Mutating a minibinder against a bacterial DUF465 protein

The most distinctive residue of this site is a leucine set among lysines, a hydrophobic spot on a positively charged stretch of helix. It belongs to a bacterial DUF465 domain-containing protein, the target of an 85-residue helical minibinder.

Target sequence: MSAAEAQEVKNHLLASDPQFRTLAEQHHQLDDRLHQLIEKHYLSVTEQVEETNLKKKKLALKDQMESILREYARQHSRAS

Starting binder: SRREAEEAAAEIIDEFEDALVRVQDRVPQADELEGMRIAHEYDRALHRRAKEILRNVGDTAEALRQIQAIADEYIREVKREMLGQ

Every structure and outcome here was computed by a prediction model, and none has been confirmed by experiment.

At the start, the binder's first helix lay across that leucine, Leu59, with acidic side chains facing the target's Lys58 and Lys62. Its second helix covered the target's Ile38, Val49 and Thr52 and formed a salt bridge with Lys55. Each step was made on the best design so far, and its mutations were carried forward only if it ranked higher.

With Glu17Tyr, Arg22Asp and Ala39Ser in step 1, the predicted affinity fell. On the first helix, Tyr17 lay against the target's Lys55, Lys58 and Leu59 but gave up the glutamate's salt bridge to Lys58, while Asp22 lost the arginine's contact with Leu59. Binder position 39 only grazed Lys55 either way. Nearby, the binder's Asp18 and Val21 also lost contacts, suggesting a disturbed first helix, though no single mutation can be blamed.

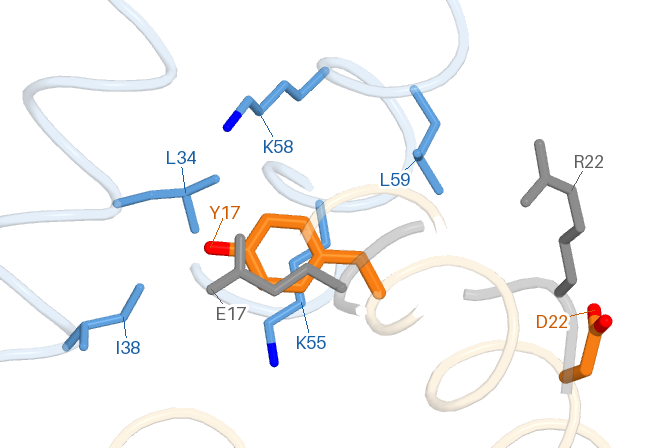
Glu17Tyr and Arg22Asp near the target's Lys55, Lys58 and Leu59, with old side chains gray, new ones orange and target residues blue. Only one of the repeated predictions is pictured each time, with dashes for its possible hydrogen bonds; the text goes by what most predictions agree on, which may be fewer bonds.

For Asp25Gln and Lys51Asp in step 2, the model expected binding to hold, and neither was kept. Binder position 25 went from brushing the target's Lys56 to brushing Leu59, and position 51 lost its salt bridge to Glu39. The binder's Glu17 also lost its bridge, while Arg22 gained one to the target's Asp63 and Met36 reached Gln48, so the changes may have cancelled.

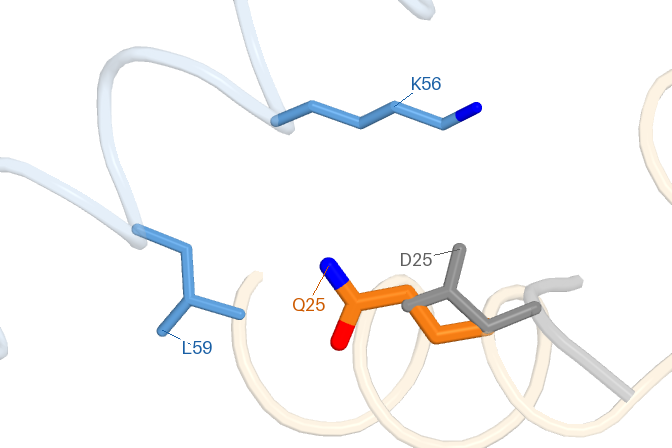
Asp25Gln beside the target's Lys56 and Leu59.

Step 3 combined Ala8Gly with Glu17Trp, and the predicted consequence for complex formation was a gain. Binder position 8 had no stable contact before or after. Trp17 gave up the salt bridge to the target's Lys58 but spread over Leu34, His35, Lys55 and Lys58. A large ring can lie along the hydrocarbon stems of lysines, which plausibly helped, although the tryptophan was not tested alone. Both mutations were carried forward.

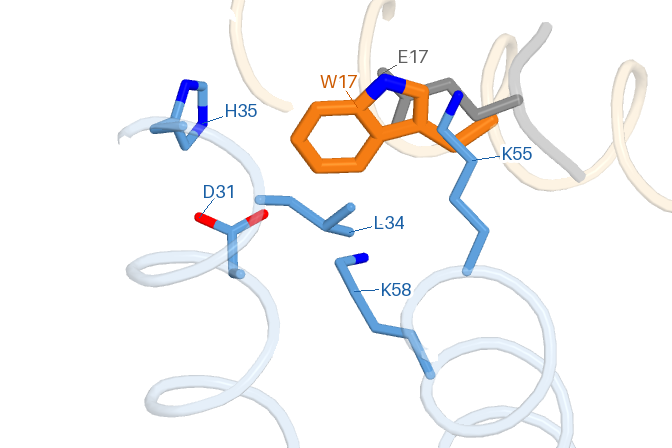
Glu17Trp among the target's Asp31, Leu34, His35, Lys55 and Lys58.

Asp43His, in step 4, was predicted to be a large regression from the best design so far. On the second helix, histidine still rested on the target's Ile38 and removed a negative charge from beside Glu51, but the salt bridge to Lys55 disappeared. That pairing was probably worth much more than the nearby repulsion cost, and the bulkier ring may also have fitted poorly.

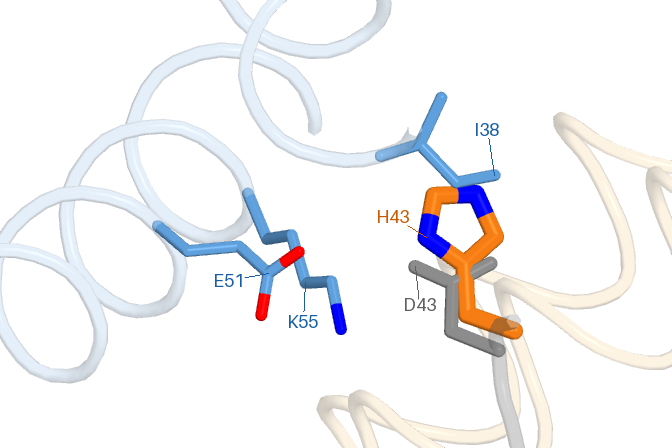
Asp43His with the target's Ile38, Glu51 and Lys55.

With Leu20Tyr and Arg22Phe in step 5, the modelled affinity fell sharply. On the first helix, Leu20 had only skimmed the target's Lys55, and Arg22 had leaned on Leu59. The model could not place this variant on the target with confidence, so there were no reliable new contacts to explain the loss.

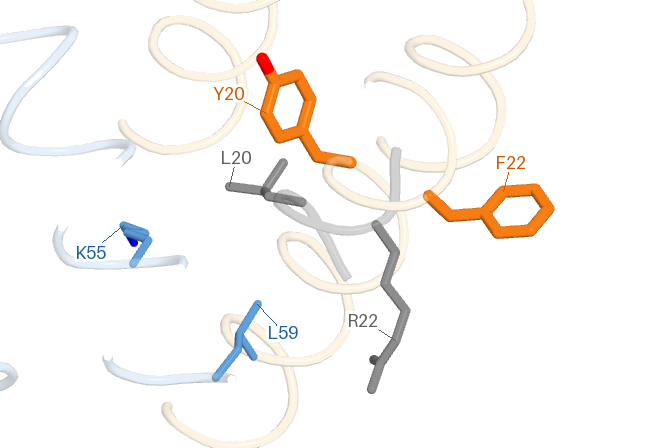
Leu20Tyr and Arg22Phe with the target's Lys55 and Leu59.

For Asp18Lys and Met36Ile in step 6, the model expected binding to fall steeply. The binder's Asp18 had touched the target's Leu59 and paired with Lys62, while Met36 had covered the target's Val49 and Thr52. Again the placement was uncertain. A lysine facing Lys62 could be repelled, and a branched isoleucine might fit less easily than flexible methionine, but these possibilities were not separated.

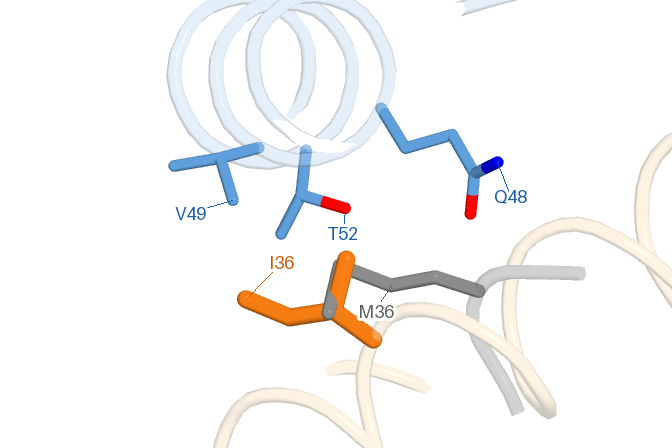
Met36Ile with the target's Gln48, Val49 and Thr52.

Gln24Ser, in step 7, made no real difference to predicted complex formation and was dropped. The glutamine on the first helix had only just reached the target's Thr52, and the shorter serine made no lasting contact, so there was apparently little to lose.

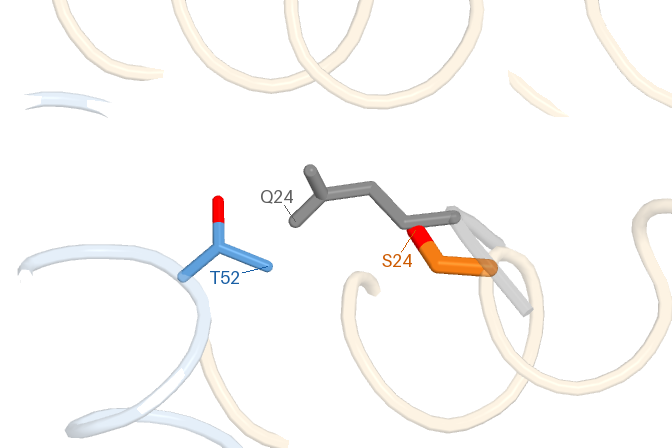
Gln24Ser near the target's Thr52.

Ala39Ser, tried alone in step 8, was a predicted improvement on the best design so far and was kept. Neither side chain at this second-helix position made steady contact with the target, so the contacts do not explain the gain. The same mutation had been part of the losing combination in step 1, a reminder that a group's result need not apply to each member.

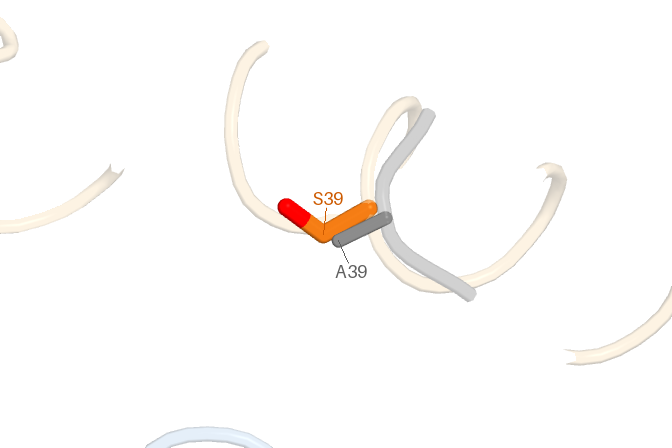
Ala39Ser on the binder, with no target residue close enough to draw.

With Trp17Glu, Met36Leu and Gln66Glu in step 9, the computed affinity stayed about where it was, and none was retained. Glu17 exchanged the ring's broad packing for a salt bridge to the target's Lys58, still touching Lys55 but sitting near the like charge of Asp31. The binder's Leu36 kept the contacts with Val49 and Thr52 and added Gln48, while position 66, on the third helix, stayed clear of the target. Charge pairing and broad packing may be comparable options at position 17.

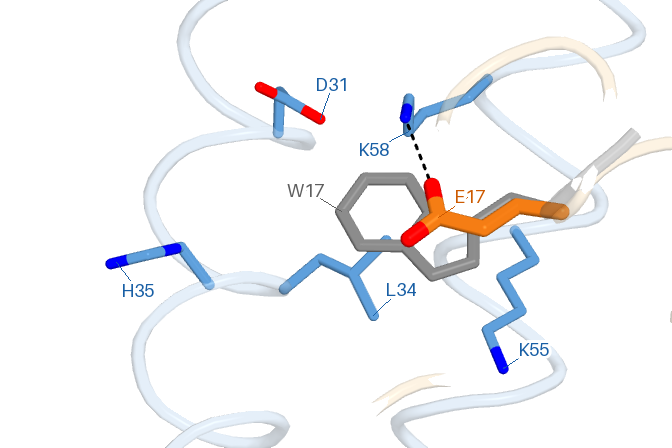
Trp17Glu among the target's Asp31, Leu34, His35, Lys55 and Lys58.

For Glu15Gln and Arg44Ala in step 10, the model expected binding to hold, so the design stayed as it was. Binder position 15 lost only a faint contact with the target's Lys62. Arg44 had packed against the target's Ile38 and hydrogen-bonded to the backbone of Ile38 and Lys40, whereas alanine scarcely reached Ile38. Those hydrogen bonds seem to have contributed less than their appearance suggested.

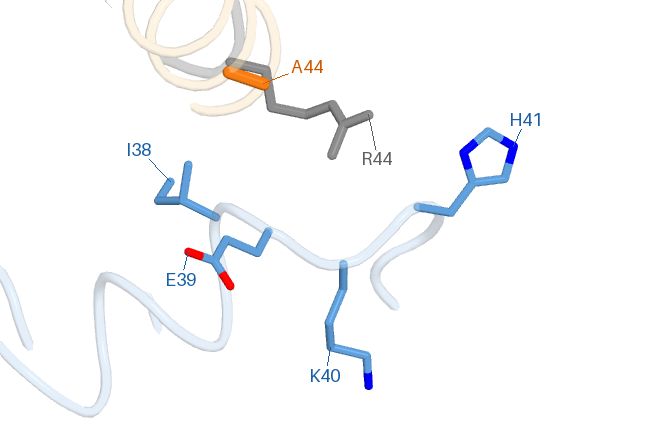
Arg44Ala beside the target's Ile38, Glu39, Lys40 and His41.

Step 11 paired Asp43Asn with Lys51Asn, and the predicted result was a loss of binding. Asn43 stayed on the target's Ile38 and hydrogen-bonded to Glu51, but the salt bridge to Lys55 went, as did the one from binder position 51 to Glu39. New hydrogen bonds from the binder's Gln24 and Ser39 did not make up the difference. Since position 51 had lost its bridge in step 2 without a net penalty, the missing charge at 43 is the likelier cause.

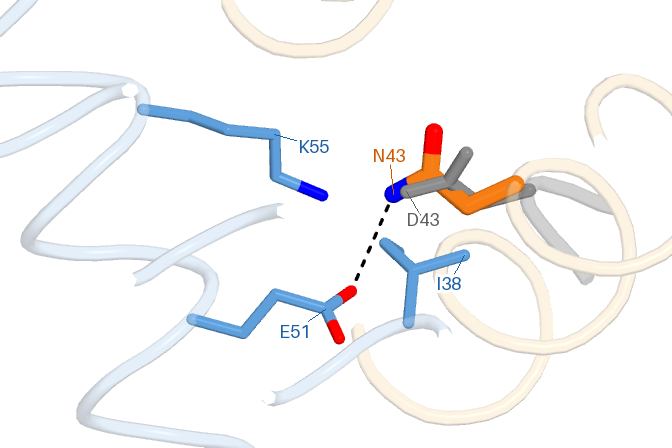
Asp43Asn with the target's Ile38, Glu51 and Lys55.

Glu15Asp, in step 12, was predicted to be level with the best design so far and was not adopted. The shorter acid formed a salt bridge with the target's Lys62, which the glutamate had hardly touched. An exposed salt bridge competes with water, which may be why this one added so little.

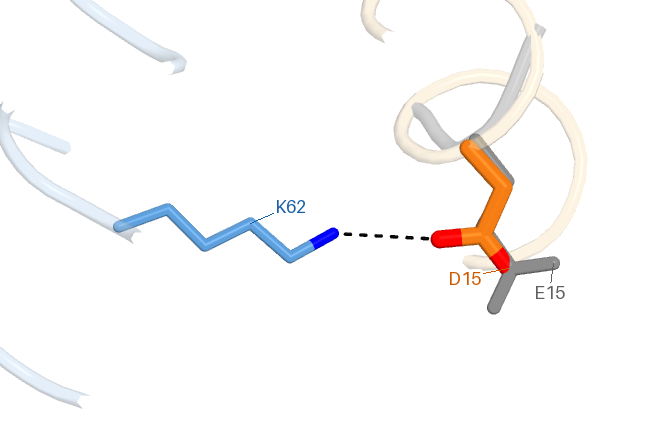
Glu15Asp facing the target's Lys62.

With Glu15Asp, Trp17Glu and Glu81Leu in step 13, the predicted affinity rose, and all three were carried forward. Asp15 paired with the target's Lys62, and Glu17 traded the ring's packing for a bridge to Lys58, despite nearby Asp31. Leu81, on the binder's third helix, was outside the interface. The binder's Asp14 also gained a hydrogen bond to His27 and its Asp43 settled against Lys55, while its Asp25 lost a bridge to Lys56. The first two mutations had each appeared in a neutral step and the third was never tried alone, so the credit belongs to the combination.

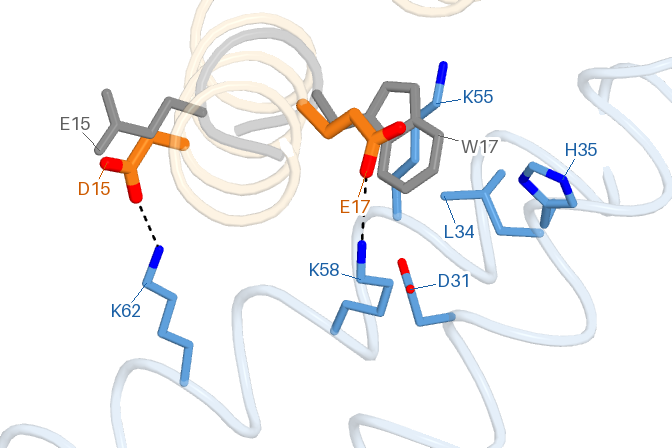
Trp17Glu and Glu15Asp with target residues including Asp31, Lys55, Lys58 and Lys62.

For Asp15Leu and Asp18Asn in step 14, the model expected binding to fall. Both binder aspartates had formed salt bridges with the target's Lys62. Leu15 merely brushed that lysine, and Asn18 kept only the contact with Leu59. Removing both charges probably left Lys62 poorly matched, though each mutation's share is unknown.

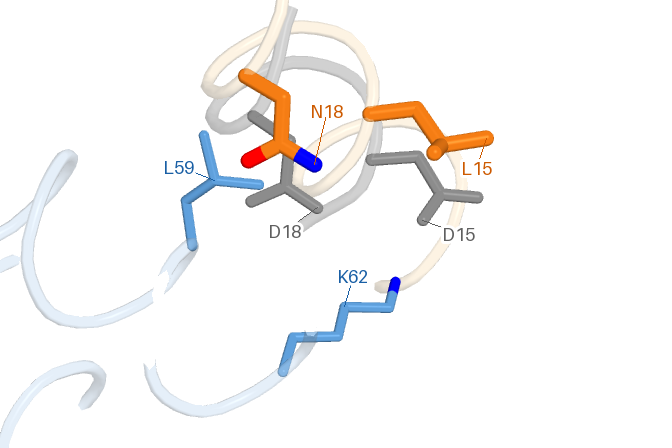
Asp18Asn and Asp15Leu beside the target's Leu59 and Lys62.

Step 15 was Glu17Leu, and its computed consequence for complex formation was a large loss. Leucine could not pair with the target's Lys58 and made only glancing contact with it and Lys55. The contacts that the binder's Asp14 and Asp43 had gained in step 13 also vanished. Leucine seems to have offered neither the charge of glutamate nor the wide surface of tryptophan.

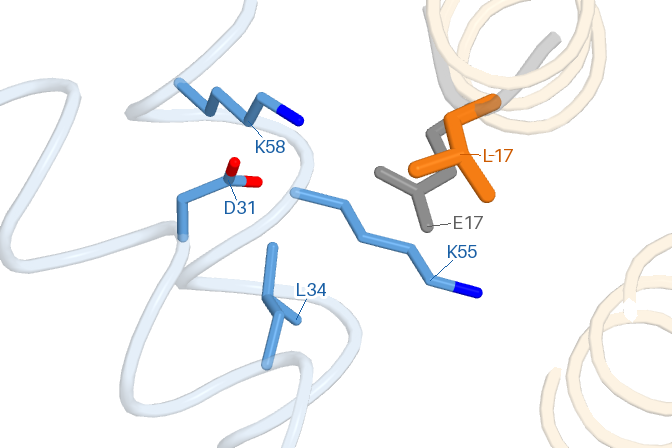
Glu17Leu among the target's Asp31, Leu34, Lys55 and Lys58.

Glu17Asp, in step 16, was a predicted regression from the best design so far. Aspartate kept the salt bridge to the target's Lys58 and touched Lys55, while the binder's Asp43 stopped packing against that lysine. The contacts give no clear cause, but a shorter acid may have needed a less favorable shift of the helix to reach its partner.

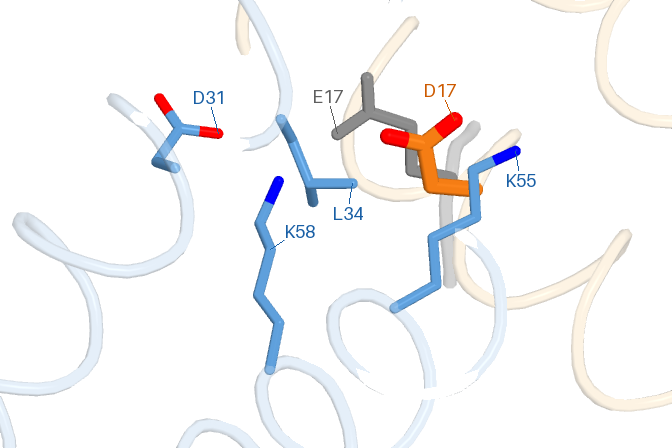
Glu17Asp among the target's Asp31, Leu34, Lys55 and Lys58.

With Asp15Lys in step 17, the modelled affinity fell. The salt bridge to the target's Lys62 was lost, the new lysine found no stable partner, and the binder's Asp14, Arg22 and Asp43 shed contacts too. Since neutral glutamine had been tolerated here in step 10, the likely problem was placing a positive charge opposite the target's lysines.

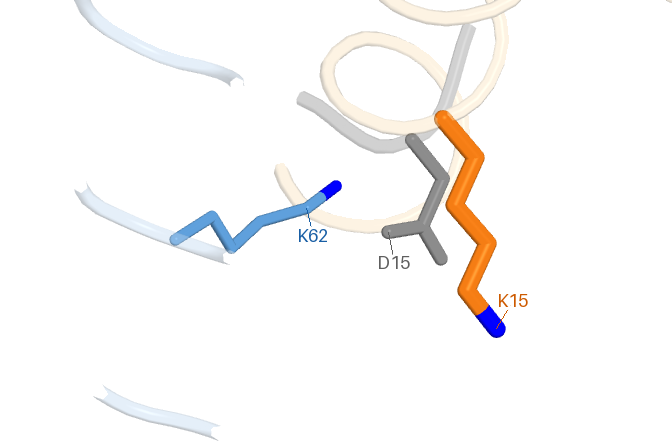
Asp15Lys facing the target's Lys62.

For His47Asp in step 18, the model expected binding to hold, and histidine stayed. Both side chains rested on the target's Ile38 from the second helix. The binder's Asp43 was no longer close to the like-charged Glu51, while its Arg44 lost a backbone hydrogen bond to Ile38, so small effects may have offset each other.

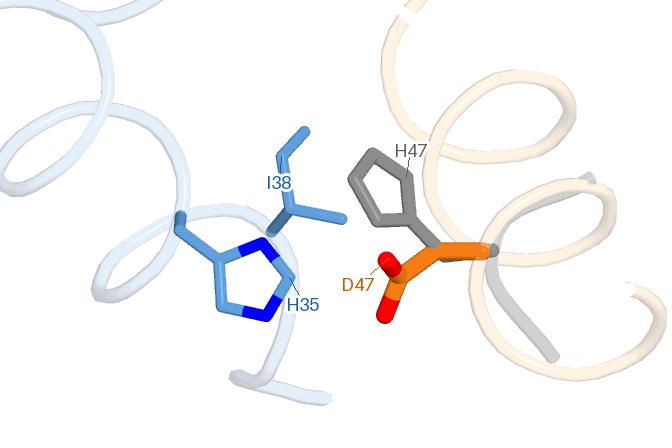
His47Asp beside the target's His35 and Ile38.

The best design overall came from step 13. It differed from the start by Ala8Gly, Glu15Asp, Ala39Ser and Glu81Leu, with position 17 back at glutamate. It ranked far above the start in predicted binding, with a confidently modelled interface.

Final binder: SRREAEEGAAEIIDDFEDALVRVQDRVPQADELEGMRISHEYDRALHRRAKEILRNVGDTAEALRQIQAIADEYIREVKRLMLGQ

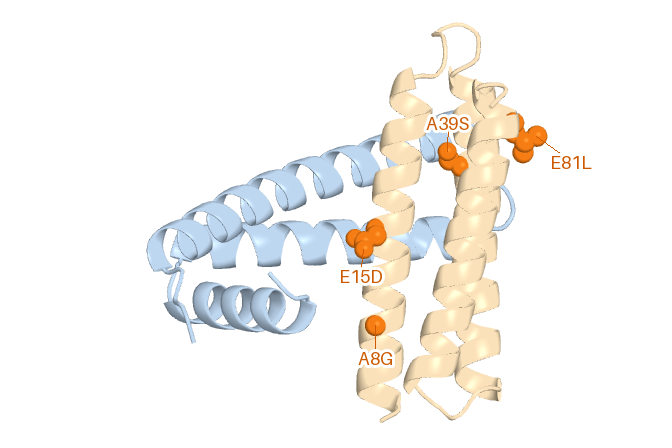
The whole final complex, with the target pale blue, the binder pale orange and side chains that differ from the start as orange spheres.

Taken together, the predictions favor a first helix that meets the target's lysines with acids: Asp14 toward Lys58 and Lys62, Glu17 toward Lys58, and Asp15 and Asp18 toward Lys62. At binder position 17, glutamate did better than aspartate and far better than leucine, with tryptophan a plausible alternative. On the second helix they favor Asp43, paired with the target's Lys55.

The modelled packing comes from the binder's Val21 and Arg22 around Leu59, a hydrophobic methionine or perhaps leucine at 36 over Val49 and Thr52, and His40 against Ile38, Leu43 and Glu51, although positions 21 and 40 were never varied. Serine is favored at binder position 39 for reasons the contacts do not show, and positions 24, 44 and 47 appear tolerant. The predictions argue against a positive charge at 15, removing the acids that face Lys62, and losing the charge at 43. The pairs Leu20Tyr with Arg22Phe and Asp18Lys with Met36Ile are also best avoided.